Student: The target is a DUF6878 domain-containing protein from Gammaproteobacteria.

Target sequence: MFGYSPQGLEALSTNRQRLLDALNAAAITEVTVRYFGGGDEGDVTEVIVQPELCLPQLNTQRLVYCYARGAYREGACHYFLEDKEVLLDDALRDFVFTWVDTHHSGWEINDGGSGVMTINVTLHTFTLAHTEYCMECNDYTYDLSGDGLSIITQSLDAN

Starting minibinder: MRVFEKLIKDDGEYALLAIVRLKPRYRLSNGNPVYRVLIEVYRKRKDEDEFKQIFPFEFRAFGDMDEDNLELDGDILYVEIEDGDFVEIEL

Tutor: None of these binders has been made or tested, so all structures and binding effects are predictions.

Student: Assume we mutate the binder's arginine 36 to serine. Is binding predicted to drop?

Tutor: No, it's predicted to rise. Arg36, on strand 3, forms a salt bridge with target Asp101, whereas serine makes no lasting contact. Binder Arg60 also trades target Tyr67 for a hydrogen bond to Thr98. These contacts don't clearly explain the gain. This mutant becomes the working design.

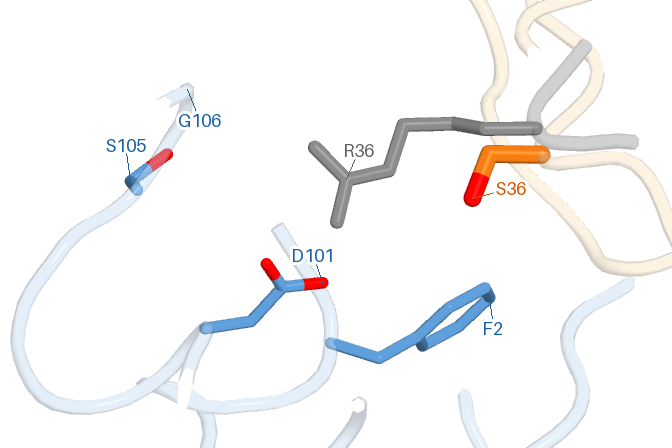
Arginine 36 to serine, with the old side chain gray, the new one orange, and target residues including Asp101 blue. Only one of the repeated predictions is pictured each time, with dashes for its possible hydrogen bonds; the discussion ignores those that don't recur across predictions.

Student: Does arginine 25 to tyrosine improve binding, or is it a liability?

Tutor: It's a predicted liability, so arginine stays. From strand 2, Arg25 pairs with the target's Asp101 and Glu108. Tyrosine keeps a hydrogen bond to the target backbone at Phe97 and adds one at Gly42, but these apparently can't replace the positive charge.

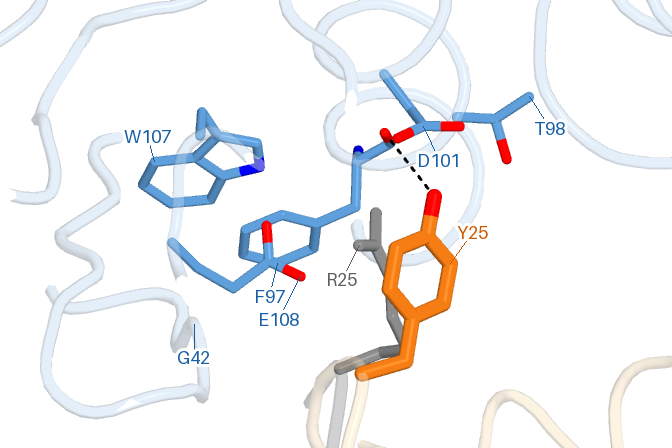
Arginine 25 to tyrosine, with target Gly42, Phe97, Asp101 and Glu108.

Student: Could lysine 23 to threonine cost the binder some of its grip?

Tutor: No, the modelled grip tightens, and the working design takes Thr23. This strand 2 position gives up a salt bridge to target Glu108 and now only grazes Ile109. The benefit may come from its neighbours: binder Arg25 gains a backbone hydrogen bond with target Gly42, and binder Arg27 a salt bridge with target Glu41.

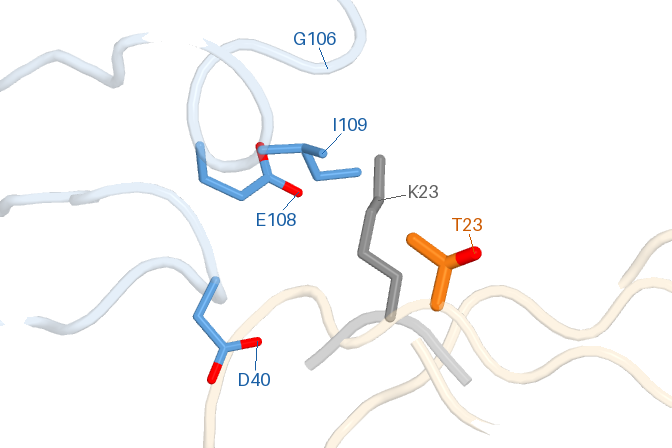
Lysine 23 to threonine, with target Glu108 and Ile109.

Student: Estimate whether proline 24 to arginine improves, impairs, or maintains binding.

Tutor: It likely maintains predicted binding. Proline, on strand 2, rests against target Glu41. Arginine adds salt bridges to Glu41 and Asp43 and hydrogen bonds to Gly42. However, binder Arg25 and Arg27 lose their links to that loop, and binder Phe57 leaves target Tyr79, so the changes may cancel. Pro24 stays.

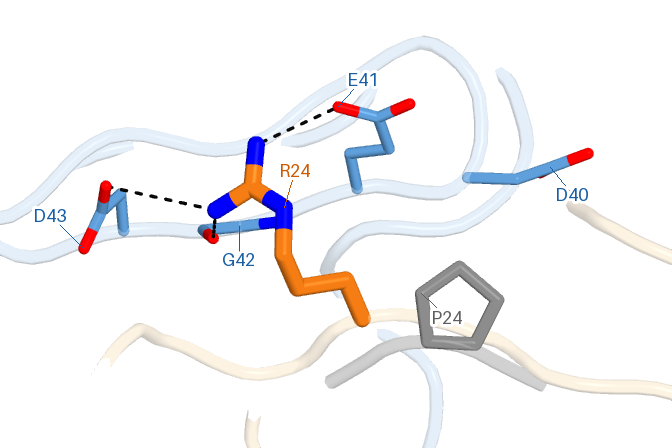
Proline 24 to arginine, with target Glu41, Gly42 and Asp43.

Student: Suppose we change arginine 25 to asparagine. Is binding predicted to drop?

Tutor: Yes, sharply. The salt bridges to target Asp101 and Glu108 disappear, along with the backbone bond to Gly42. Short, neutral asparagine only brushes these residues, probably lacking both the reach and the charge for this acidic patch. Arg25 stays.

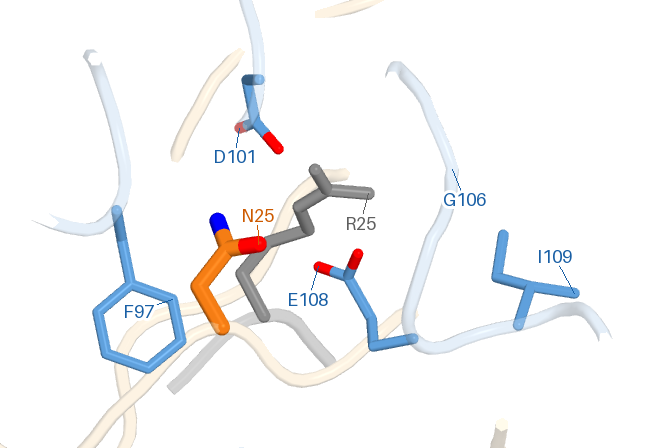
Arginine 25 to asparagine, with target Phe97, Asp101 and Glu108.

Student: Does tyrosine 26 to glutamate, together with glutamate 88 to phenylalanine, improve binding, or is the pair a liability?

Tutor: It's predicted to be a severe liability, and neither is kept. Tyr26, on strand 2, lies against the target's helical Arg93, Asp94 and Phe97 and hydrogen-bonds to Asp94. Glu88, on strand 7, bonds to the backbone of target Tyr72 and pairs with Arg73. The mutant can't be placed reliably, so its contacts are unknown. Glutamate near Asp94 might be repelled, but either mutation could be responsible.

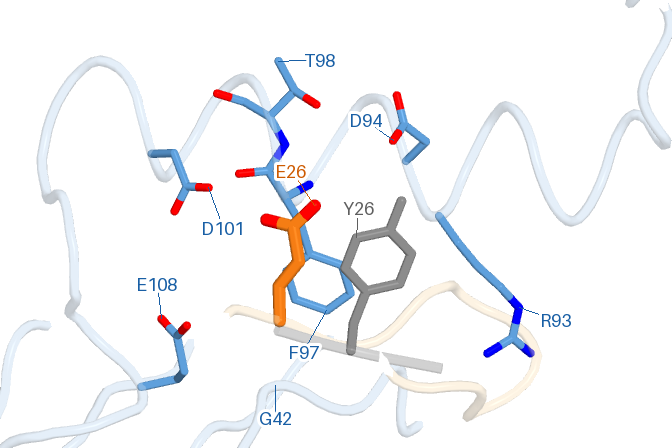
Tyrosine 26 to glutamate, overlaid on the working design's pose, with target Arg93, Asp94 and Phe97.

Student: Could isoleucine 81 to proline loosen the binder's grip?

Tutor: Yes, the predicted grip loosens greatly, so Ile81 stays. It only skims target Arg69, and proline has no stable contact. Binder Arg25, Arg27 and Phe57 lose contacts too, but the same ones go in the neutral Arg24 mutant. More plausibly, proline, lacking a backbone amide hydrogen, distorts strand 6.

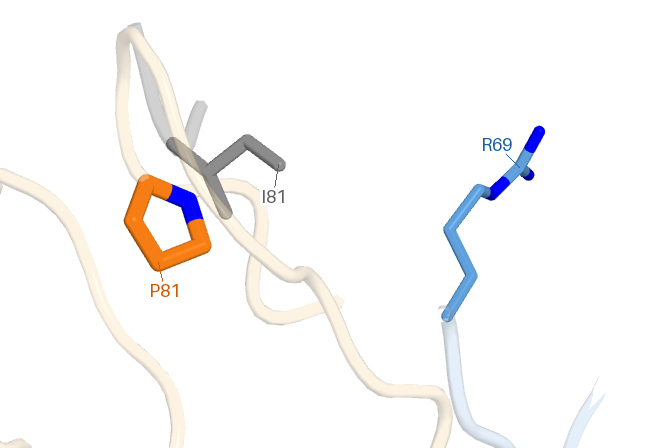
Isoleucine 81 to proline, with target Arg69.

Student: Would you expect phenylalanine 57 to isoleucine to improve, impair, or maintain binding?

Tutor: It's expected to impair binding, and isn't kept. Phe57, on strand 4, covers the target's Gly70, Ala71, Tyr72, Cys77 and Tyr79. Isoleucine misses Gly70 and Tyr79, and backbone bonds from binder Arg25 and Glu88 also go. Branching close to the backbone may fit this surface poorly.

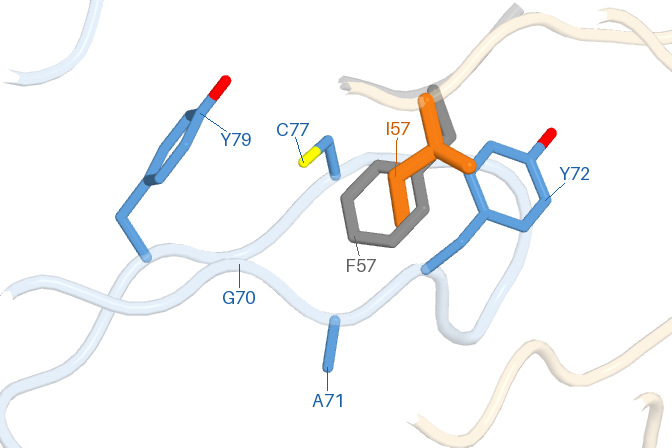
Phenylalanine 57 to isoleucine, with target Gly70, Ala71, Tyr72, Cys77 and Tyr79.

Student: Assume the mutation is phenylalanine 57 to leucine. Is binding predicted to drop?

Tutor: No, it's predicted to stay about level. Leucine loses target Tyr72 but still reaches Gly70, Ala71, Cys77 and Tyr79. This suggests that a suitably shaped hydrophobic side chain can stand in for the ring. The working design retains Phe57.

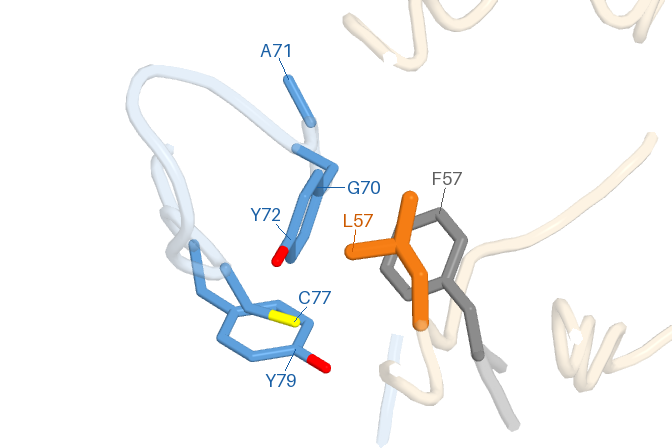
Phenylalanine 57 to leucine, with target Gly70, Ala71, Tyr72, Cys77 and Tyr79.

Student: Do arginine 60 to glutamine and phenylalanine 62 to tyrosine together improve binding, or are they a liability?

Tutor: They improve predicted binding, and both join the working design. Position 60, on strand 4, exchanges a salt bridge with target Asp94 for glancing contact with Met1 and Asp94. Loop residue 62 still leans on target Tyr67. Elsewhere, binder Tyr26 reaches target Gly42, while binder Ile54 settles against target Tyr72 and binder Phe55 gains a backbone hydrogen bond to it. The binder may sit more snugly, though neither mutation can be credited alone.

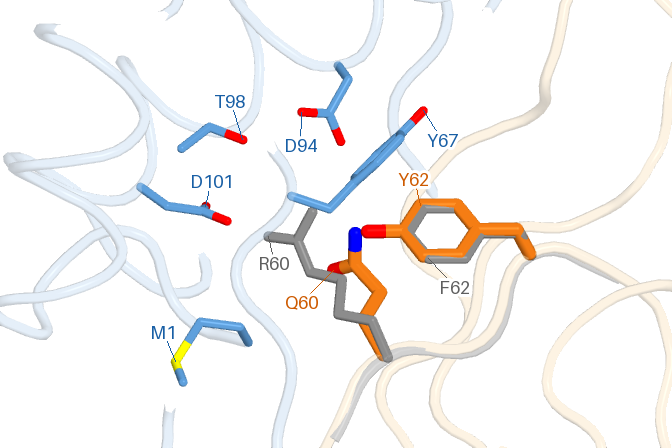
Arginine 60 to glutamine and phenylalanine 62 to tyrosine, with target Met1, Tyr67 and Asp94.

Student: Could arginine 25 to tyrosine cost this working design some grip?

Tutor: Yes, the computed grip loosens drastically. Arg25 holds target Gly42, Asp101 and Glu108 here, and with tyrosine no trustworthy bound arrangement emerges. Losing the positive charge is again a likely cause, and arginine stays.

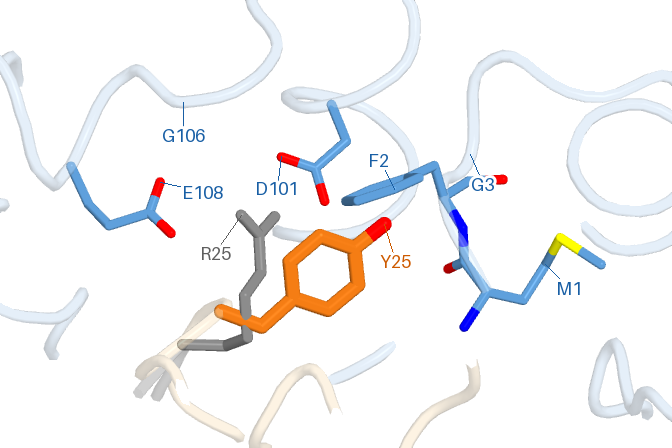
Arginine 25 to tyrosine, overlaid on the working design's pose, with target Asp101 and Glu108.

Student: Estimate whether phenylalanine 57 to glutamine improves, impairs, or maintains binding.

Tutor: It likely impairs predicted binding severely, so Phe57 remains. The mutant's placement is too uncertain to assign contacts. A polar amide presumably makes a poor cover for the target's Ala71, Cys77 and Tyr79, which accept phenylalanine or leucine.

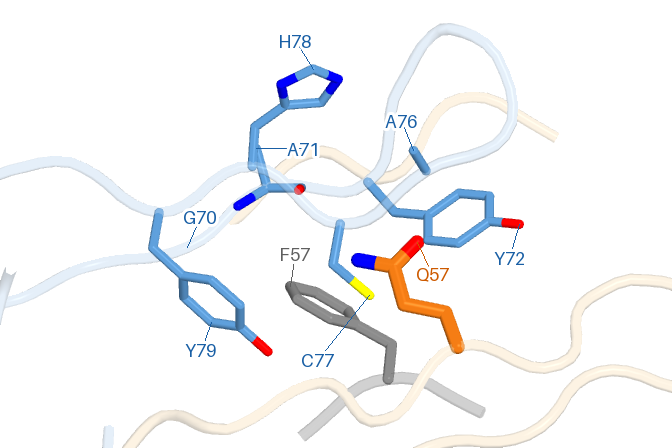
Phenylalanine 57 to glutamine, overlaid on the working design's pose, with target Ala71, Cys77 and Tyr79.

Student: Assume we introduce phenylalanine 55 to glutamine and aspartate 85 to isoleucine. Is binding predicted to drop?

Tutor: Yes, it's predicted to drop, and neither is kept. Loop residue 55 leaves target Tyr72 and hydrogen-bonds to the backbone of Gly75 instead. On strand 7, Ile85 removes a like-charge pairing with target Glu82, but forfeits the salt bridge to Lys84 and scarcely meets Arg69. Contacts along the binder's strand 2 also rearrange. Either mutation could account for the decline.

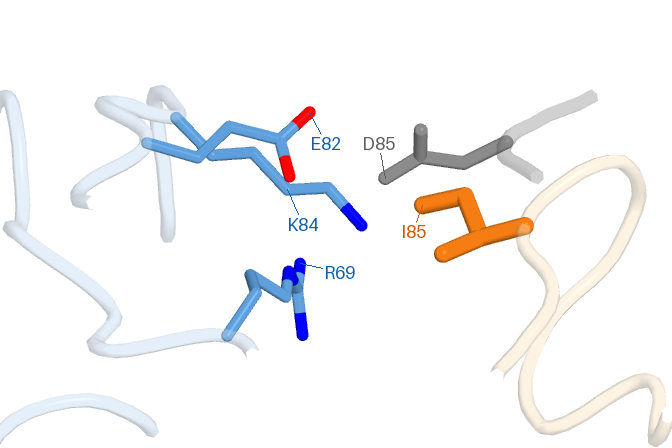
Aspartate 85 to isoleucine, with target Arg69, Glu82 and Lys84.

Student: Does arginine 25 to glutamate with aspartate 85 to valine improve binding, or is it a liability?

Tutor: It's a major predicted liability, so both are left out. No dependable complex emerges. Glutamate would bring negative charge toward target Asp101 and Glu108, and valine can't form aspartate's salt bridge with target Lys84. Both could hurt, but their effects can't be separated.

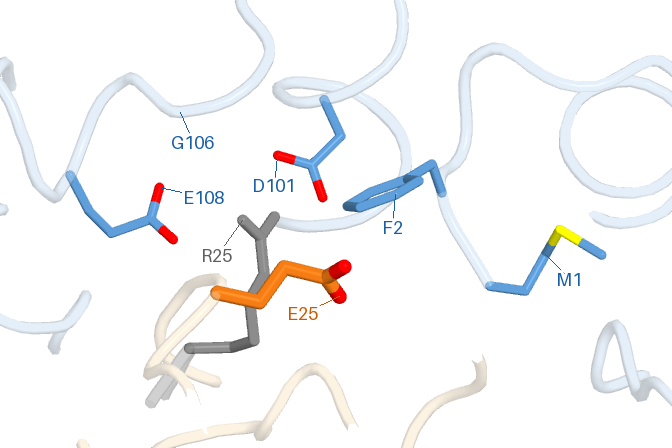
Arginine 25 to glutamate, overlaid on the working design's pose, with target Asp101 and Glu108.

Student: Could tyrosine 26 to leucine plus glutamate 90 to tyrosine cost the binder some grip?

Tutor: Yes, the modelled grip is far looser, and neither is adopted. The new contacts are uncertain. Leucine lacks the hydroxyl that Tyr26 can offer target Asp94, while replacing Glu90, on strand 7, may disturb its bonds to the target backbone at Tyr72 and Glu74. The loss can't be pinned on one mutation.

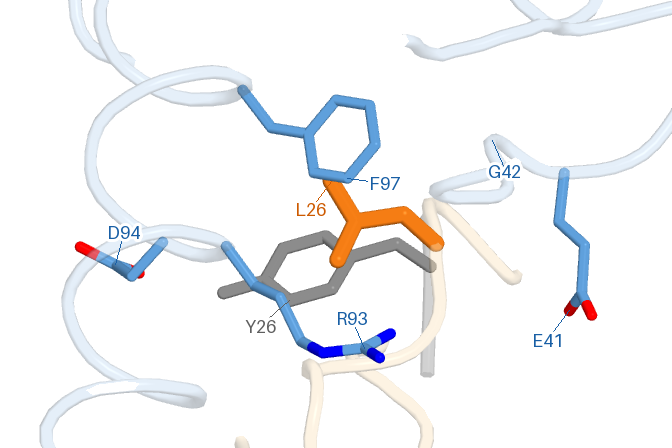
Tyrosine 26 to leucine, overlaid on the working design's pose, with target Gly42, Arg93, Asp94 and Phe97.

Student: Estimate whether tyrosine 26 to asparagine improves, impairs, or maintains binding.

Tutor: It's expected to impair binding greatly, so Tyr26 stays. The mutant has no reliable binding position. Asparagine can hydrogen-bond, but is probably too small to span target Gly42, Arg93, Asp94 and Phe97 as the ring does. Here, replacing Tyr26 is enough by itself to do the damage.

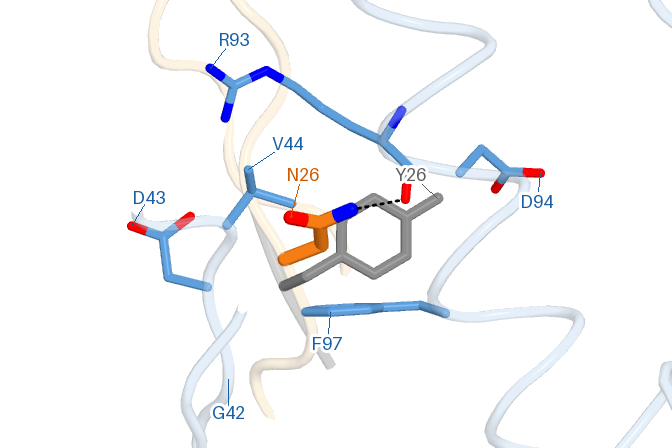
Tyrosine 26 to asparagine, with target Gly42, Arg93, Asp94 and Phe97.

Student: Which design comes out best?

Tutor: The one combining lysine 23 to threonine, arginine 36 to serine, arginine 60 to glutamine and phenylalanine 62 to tyrosine. Its predicted binding is far better than the starting design's, and its interface is modelled with confidence.

Its sequence: MRVFEKLIKDDGEYALLAIVRLTPRYRLSNGNPVYSVLIEVYRKRKDEDEFKQIFPFEFQAYGDMDEDNLELDGDILYVEIEDGDFVEIEL

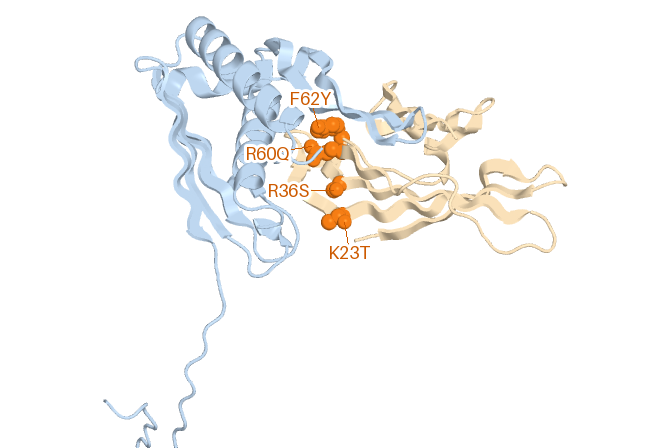
The whole final complex, with the target pale blue, the binder pale orange, and side chains that differ from the start as orange spheres.

Student: What does this target want from a binder?

Tutor: The predictions favor a long, positive side chain at binder position 25, facing target Asp101 and Glu108, and tyrosine at 26, against the target helix bearing Asp94 and Phe97. At 57 they favor phenylalanine or leucine, covering target Gly70 through to Tyr79 across the strand surface. Binder Phe55 and the backbone of strand 7 also hold target Tyr72, though mutations there come only in pairs.

Uncharged polar residues are preferred at 23 and 36, as is Gln60 together with Tyr62, so not every salt bridge is worth keeping. The predictions argue against losing the charge at 25, shrinking Tyr26, putting isoleucine or glutamine at 57, and placing proline in the strand at 81.